The target was the glutaredoxin-like protein from Unionidae.

Target sequence: MISLNQFRVLLAPLSFRLKTPAGLCSNDHCVRRLQLLMQMSTNSADKPLPKLFMFTKPQCGLCEEAKEVLKPYQHRFHFEEVNILLPENKEWFEKYRYEIPVFHFEGEFLMKYCVNTKVLETALKEYETFPL

Starting nanobody, numbered sequentially along the chain: QVQLQESGGGLVQAGGSLRLSCAASGRTDGIQAMAWFRQTPGKEREFVAAISRSGSRTLYADSVKGRLTISRGNAKNTVSLQMNVLKPDDTAVYYCAARLGYNEPEPIYWGQGTQVTVSS

The two are predicted to dock like this:
């Protein structure tokens, strides 16, 4: 051995694959697994990604528009949709059926009807600063 | 609308102990968590420890686990930081912080800080 450059050549294919997730993660399940791995790869006092819940239903146009607005922020939170029409979500149906999409951040109500990017950015920065 | 007052800082020998306290006043009913941060000159403010409103959840930076303990004080809206086995590297200004709800206009309030100096 054994120059550092030769070591880099041996690792380049692996690093390249990890840096091009589009080629390795083409479906929703794979994307969620990568997000979980990034969240679980906290070494130092790195905190897990905050949880953002969107209360929604099938065929919700405002909900789909909200997800488009969320795209630039996807790497900064763990996203979960809560279908309020499912029987186990009856409490959420009664509470939110006229207000969807509704967003909860770390278990707290955040915003509704649409994504307010100023509110979202503030919540993200707050969590990234103060992790509890 | 929330005021935070730290106390208990000072000079202590390495290996010694200090207990910091922080009391929140003003509109405190919205506080969801309180925390300690610290800052040394030339470095960014770093997280030390946090505790939830009820005291049921705590979180510590890896660098302080086992040596520093955050707890709720006797009075409501008071937190303490018990600091044991202090090292010169623990020298810093310690800031108390309080977090309100995430949809609040000002989600985090900060105290003025209290100096902790650990001499060899």
């Amino acid at each position: 051995m054994i120059s550092l450059n030769q070591f880099r050549v041996l690792l380049a294919p692996l690093s390249f694959r990890l840096k091009t997730p589009a080629g390795l993660c083409s479906n929703d399940h794979c994307v969620r697994r990568l997000q979980l791995l990034m969240q679980m790869s906290t070494n130092s006092a790195d905190k897990p990604l905050p949880k953002l819940f969107m209360f929604t239903k099938p065929q919700c146009g405002l909900c789909e528009e909200a997800k488009e607005v969320l795209k630039p922020y996807q790497h900064r939170f763990h996203f979960e949709e809560v279908n309020i029409l499912l029987p186990e979500n009856k409490e959420w149906f009664e509470k939110y059926r006229y207000e969807i999409p509704v967003f909860h951040f770390e278990g707290e109500f955040l915003m509704k009807y649409c994504v307010n990017t100023k509110v979202l950015e503030t919540a993200l920065k707050e969590y990234e600063t103060f992790p509890l | 609308q929330v005021q935070l007052q730290e106390s208990g800082g000072g000079l202590v020998q390495a290996g010694g102990s200090l207990r910091l306290s922080c009391a929140a006043s003003g509109r405190t009913d919205g506080i969801q968590a309180m925390a300690w941060f610290r800052q040394t000159p030339g470095k960014e403010r770093e997280f030390v420890a946090a505790i939830s409103r009820s005291g049921s959840r705590t979180l510590y930076a890896d660098s302080v686990k086992g040596r520093l303990t955050i707890s709720r004080g006797n009075a409501k809206n008071t937190v303490s930081l018990q600091m044991n086995v202090l090292k010169p590297d623990d020298t810093a200004v310690y800031y108390c912080a309080a977090r309100l709800g995430y949809n609040e206009p000002e989600p985090i309030y900060w105290g003025q800080g209290t100096q902790v100096t650990v001499s060899s």

All structures and effects described here come from computation, and none was measured in the laboratory.

The first variant changed R to V at position 57, in the binder's CDR2, and the modelled interaction became far weaker. R57 had rested against the target's L132, whereas the variant had no reliable predicted pose. Valine may have been too short to replace arginine's long aliphatic stem.

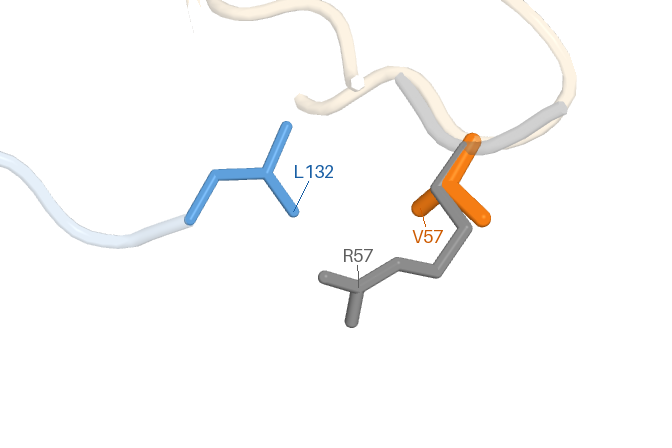
R to V at position 57, overlaid on the earlier pose near target L132, with the old side chain gray, the new one orange and the target blue. Only one of the repeated predictions is pictured each time, with dashes for its possible hydrogen bonds; the text counts only contacts that most of the models share.

Two CDR3 changes, A to L at position 98 and P to S at position 107, together outperformed the starting design in silico. The pose shifted, and where proline had simply packed against the target's E126, serine formed a hydrogen bond to it. L98, like alanine, only grazed target F130. A hydroxyl suits an acidic partner, although neither change was tested alone. This variant became the reference.

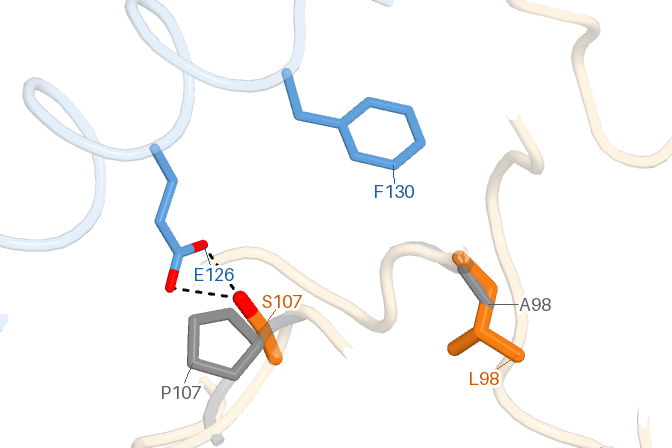
P to S at position 107 and A to L at position 98 with target E126 and F130, the old binder overlaid on the new pose.

Changing A to W at position 33 in CDR1 and A to V at position 50 in CDR2 greatly weakened the modelled interaction. The alanines had lain against the target's F130 and L132, respectively, and no convincing pose survived their replacement. Either larger side chain could have filled space that the target needed.

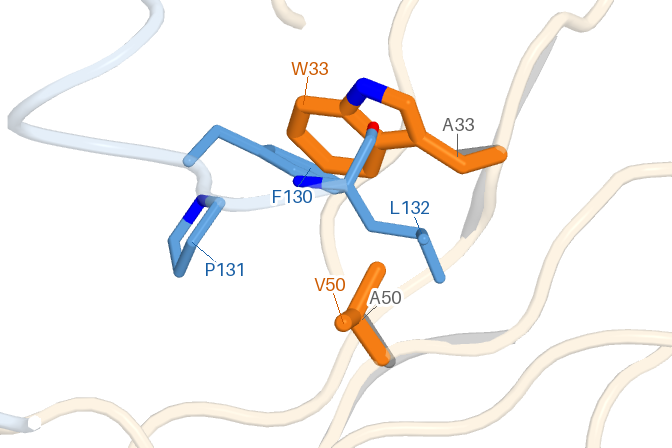
A to W at position 33 and A to V at position 50, overlaid on the earlier pose with target F130, P131 and L132.

A variant with L to I at position 59 in CDR2 and Y to H at position 102 in CDR3 underperformed badly in silico. L59 had packed on target P131, while Y102 had spanned target F105, E108, A123 and E126, its backbone hydrogen-bonded to E108. The new pose was uncertain. Histidine's smaller, more polar ring may have covered this surface poorly, but isoleucine's different branching could also have mattered.

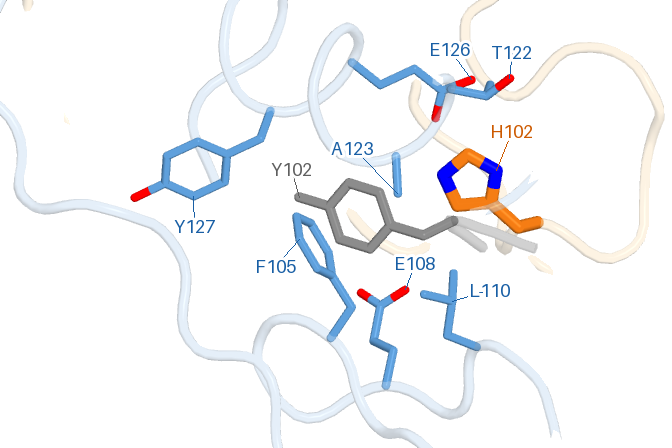
Y to H at position 102, overlaid on the earlier pose among target residues including F105, E108, A123 and E126.

With L to R at position 98 and R to N at position 99, the modelled interaction was again much weaker. R99 had made a salt bridge with target E108, packed on F130 and hydrogen-bonded to the backbone of L132; L98 had been peripheral. No dependable pose emerged. Asparagine lacks arginine's reach and charge, and an arginine next door apparently did not compensate.

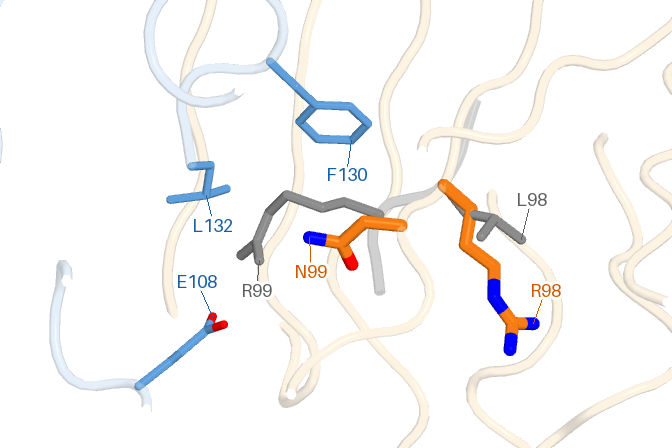
R to N at position 99 and L to R at position 98, overlaid on the earlier pose with target E108, F130 and L132.

The change of S to F at position 52, in CDR2, left the modelled interaction far weaker. Serine had only brushed the target's L132, and phenylalanine gave no trustworthy pose. Although an aromatic ring can pack well on leucine, there was probably too little room here.

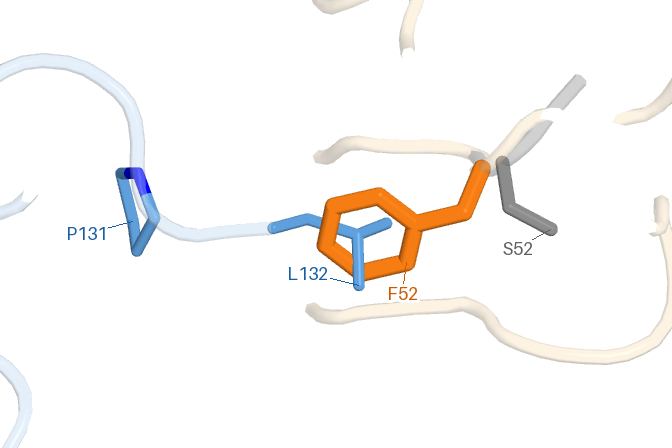
S to F at position 52, overlaid on the earlier pose beside target P131 and L132.

Changing Y to W at position 102 strengthened the modelled interaction. Tryptophan kept the packing on target F105, E108 and E126 and reached Y127 and L132, although the A123 contact and the backbone hydrogen bond were not seen in this model. The binder's framework residue W110 also came to rest on target T129. The broader ring probably bridged the target's strand, helix and tail more fully, and this variant became the reference.

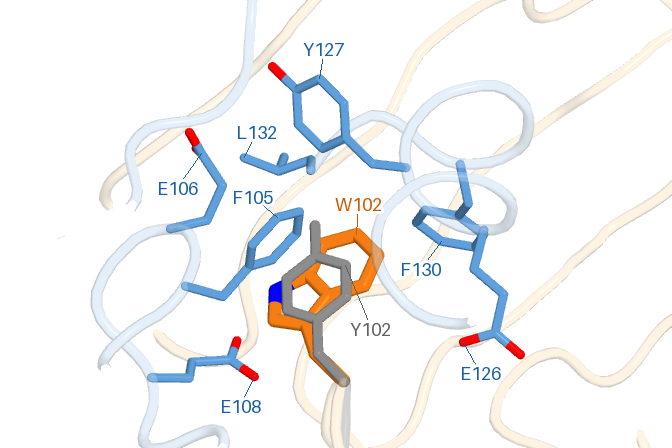
Y to W at position 102 among target residues including F105, E108, E126, Y127 and L132.

The combination of S to N at position 52 and E to R at position 106, in CDR3, outperformed that reference in silico. N52 packed on target L132, which serine had hardly reached. The binder's E106 had lacked a steady partner, whereas R106 lightly touched target E126, and binder S107 added a backbone hydrogen bond to that glutamate. Closer packing, a more complementary charge or both could explain the gain. Both changes were carried forward.

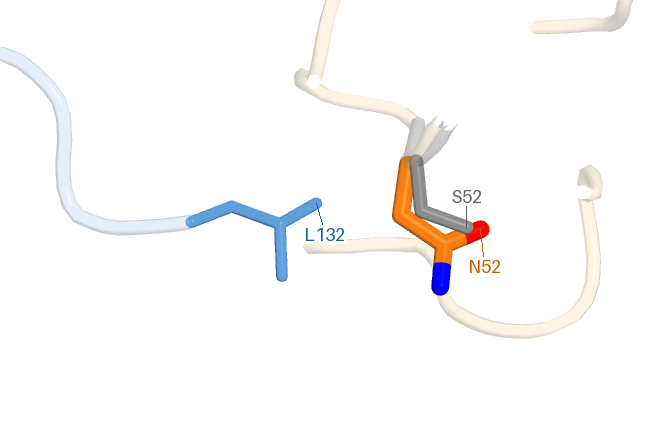
S to N at position 52 beside target L132.

A to P at position 50, paired with G to D at position 101 in CDR3, made the modelled interaction much weaker and the pose unreliable. A50 had supported target L132, and G101 had just touched target E108. Proline may have distorted the binder's backbone, or aspartate may have been repelled by the glutamate.

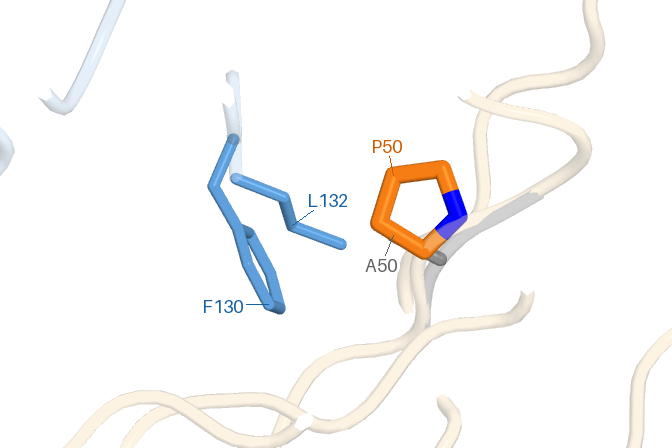
A to P at position 50, overlaid on the earlier pose with target F130 and L132.

When Q was changed to R at position 32, in CDR1, the variant underperformed in silico. Glutamine had packed on target E108; arginine kept that contact and added a salt bridge, so the contacts did not explain the decline. One possibility is that E108, already paired with binder R99, gained little from another positive charge.

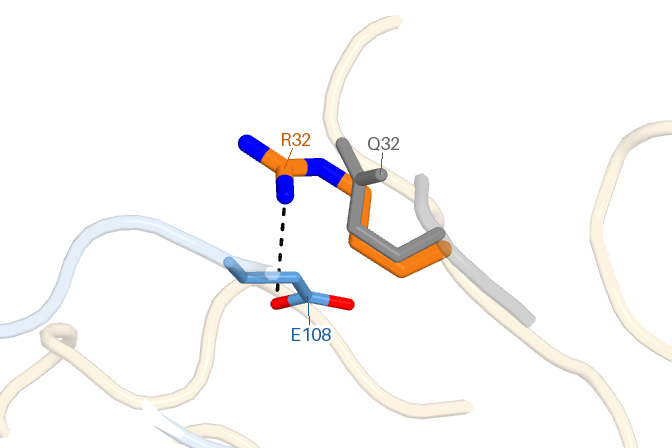
Q to R at position 32 beside target E108.

The modelled interaction weakened sharply with A to I at position 35 in CDR1 and L to Y at position 59. The original residues had packed on target F130 and P131, respectively, and the variant could not be placed with confidence. Both replacements were larger, which suggested crowding around the target's tail.

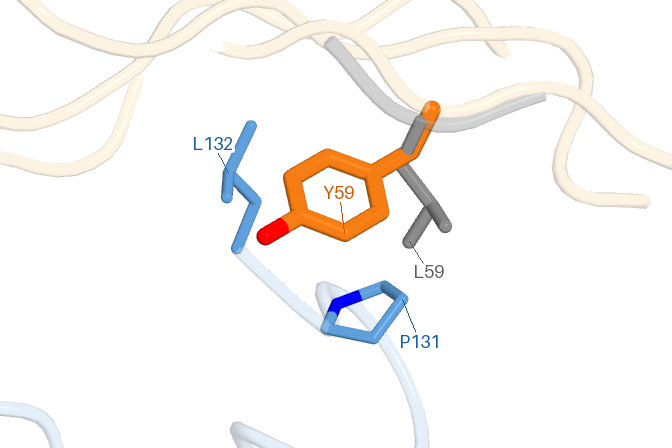
L to Y at position 59, overlaid on the earlier pose with target P131 and L132.

A variant carrying A to G at position 50 and R to K at position 99 fell far behind the reference in silico. It adopted a different pose, in which glycine scarcely reached target L132. Lysine still packed on target F130 but made neither the salt bridge to E108 nor the hydrogen bond to the L132 backbone. Arginine's branched guanidinium may have been needed to hold both partners, though losing alanine's methyl group could also have contributed.

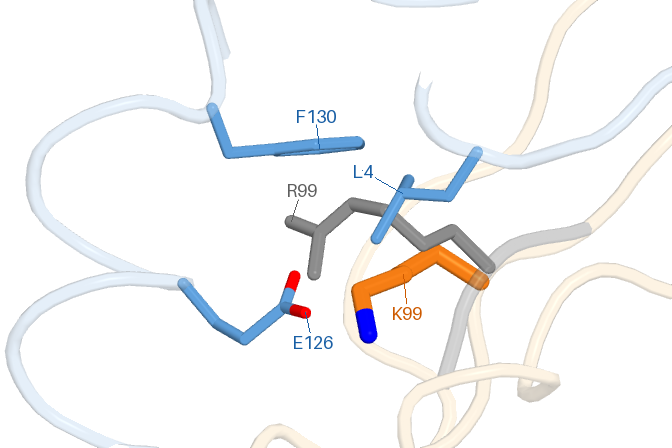
R to K at position 99 with target L4, E126 and F130, the old binder overlaid on the new pose.

Changing Q to N at position 32 and S to I at position 107 produced a far weaker modelled interaction. N32 kept the packing on target E108 and added a hydrogen bond. I107 packed on target T122 and E126 but lost serine's side-chain and backbone hydrogen bonds to E126, and binder R57 came away from target L132. Covering a carboxylate with a nonpolar group was a plausible cost, although the changes were not separated.

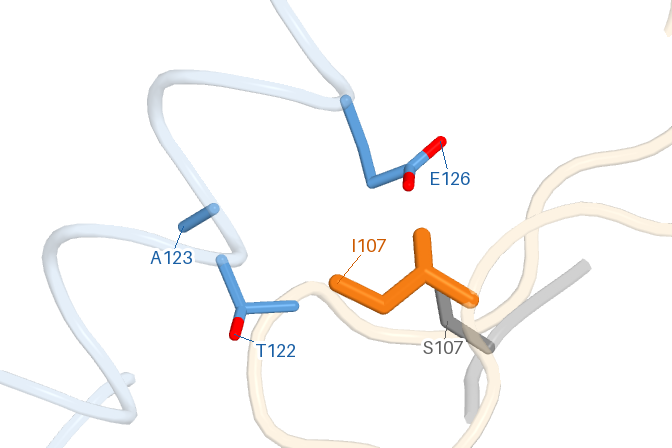
S to I at position 107 with target T122, A123 and E126.

Q to Y at position 32, together with N to F at position 103 in CDR3, heavily underperformed in silico. Q32 had lain against target E108 and N103 against target L110, but no credible pose remained. One or both rings may have been too bulky for sites that had held amides.

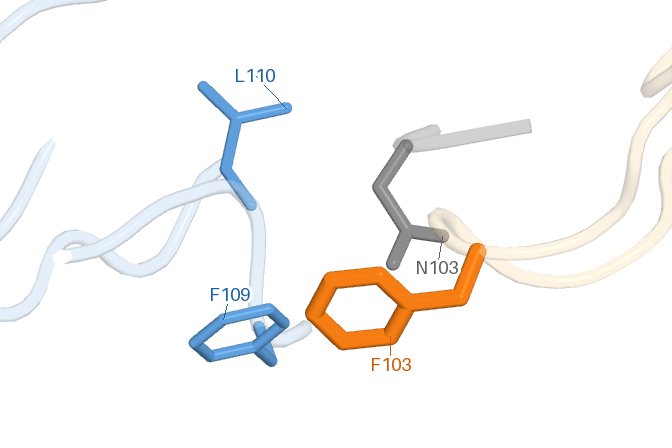
N to F at position 103, overlaid on the earlier pose with target F109 and L110.

The single change of W to M at position 102 made the modelled interaction far weaker and left the pose unresolved. In the current reference, tryptophan packed on target F105, E106, E108, A123, E126, Y127 and L132, with a backbone hydrogen bond to E108. Methionine is hydrophobic but narrow and flexible, so the site appeared to need a broad, rigid ring.

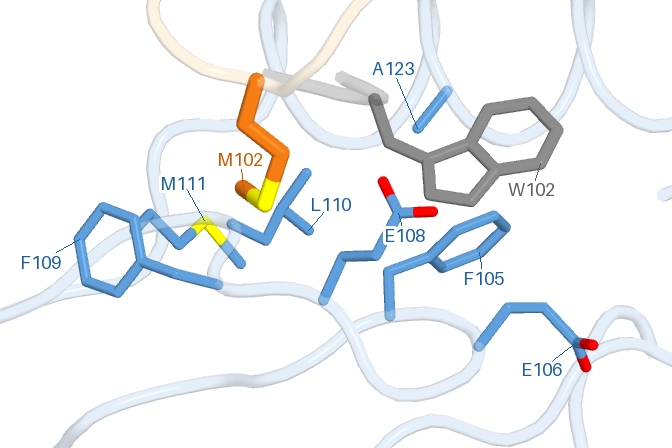
W to M at position 102, overlaid on the earlier pose among target residues including F105, E106, E108 and A123.

With M to H at position 34 in CDR1 and N to D at position 52, the variant underperformed by a wide margin in silico. Local contacts were preserved: H34 still skimmed target F130, and D52 packed on target L132. However, binder F37 lost target T129, and binder W102 lost target E106. A negative charge beside L132 may have been unfavorable, or histidine may have disturbed the nanobody core, into which this methionine usually points.

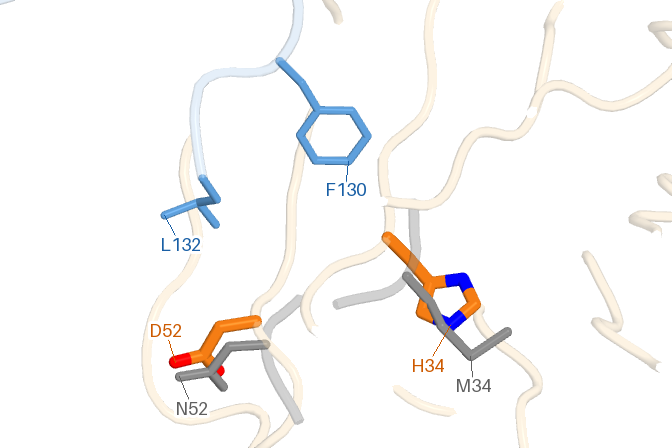
N to D at position 52 and M to H at position 34 with target F130 and L132.

Changing E to Q at position 104, in CDR3, left the modelled interaction essentially unchanged. Glutamate had no stable target contact, and glutamine only brushed target T122, while binder W102 lost its contact with target E106. The charge at this peripheral position seemed to matter little, and the reference was retained.

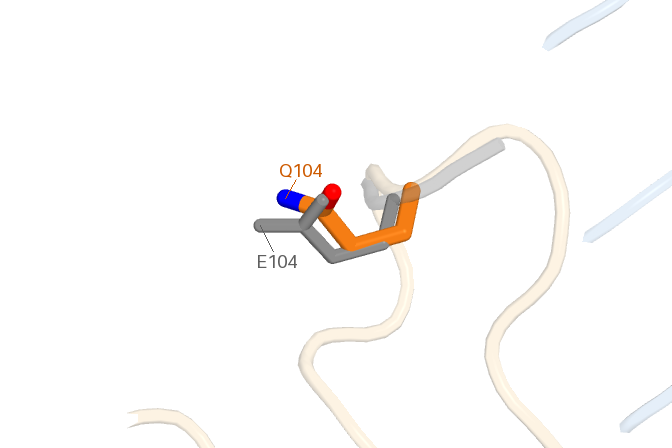
E to Q at position 104, with no target residue near enough to be drawn.

R to K at position 57 substantially weakened the modelled interaction. The pose shifted, lysine made only glancing contact with target L132, and binder W102 again lost target E106. Since valine had also fared poorly, neither hydrophobicity nor positive charge seemed sufficient; arginine's length and flat guanidinium probably mattered.

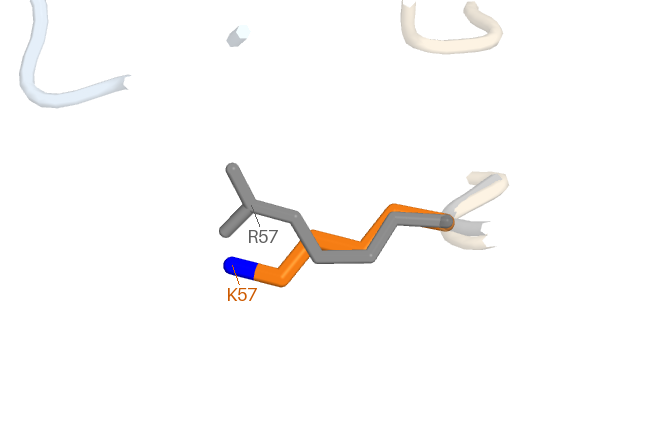
R to K at position 57, the old binder overlaid on the new pose, with no target residue near enough to be drawn.

The best design therefore combined S to N at position 52, A to L at position 98, Y to W at position 102, E to R at position 106 and P to S at position 107. It far outperformed the starting nanobody in silico, and its interface was predicted with confidence.

Final sequence: QVQLQESGGGLVQAGGSLRLSCAASGRTDGIQAMAWFRQTPGKEREFVAAINRSGSRTLYADSVKGRLTISRGNAKNTVSLQMNVLKPDDTAVYYCALRLGWNEPRSIYWGQGTQVTVSS

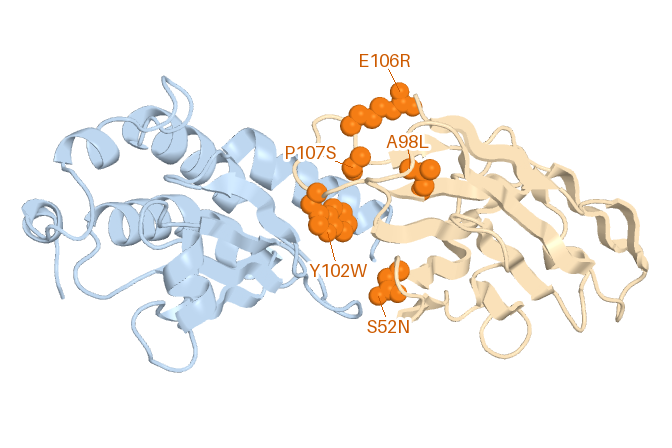
The final complex, with the target pale blue, the binder pale orange and the side chains that differ from the start as orange spheres.

Overall, the predictions favored a close fit around the target's F130, P131 and L132. On the binder, this meant small alanines at positions 33, 35, 50 and 97, hydrophobic support from F37, F47, L59 and I108, a modest neutral amide at position 52 and arginine at position 57. They also favored tryptophan at binder position 102, spread between target F105, E108 and Y127, arginine at position 99 to link target E108 with the L132 backbone, and a small hydrogen-bond donor at position 107 facing target E126.

Single changes argued against phenylalanine at binder position 52, valine or lysine at 57, methionine at 102 and arginine at 32, despite its added salt bridge. Paired changes suggested, less directly, avoiding extra bulk around the target's tail, a new acidic residue near target E108 and the loss of hydrogen bonds to target E126.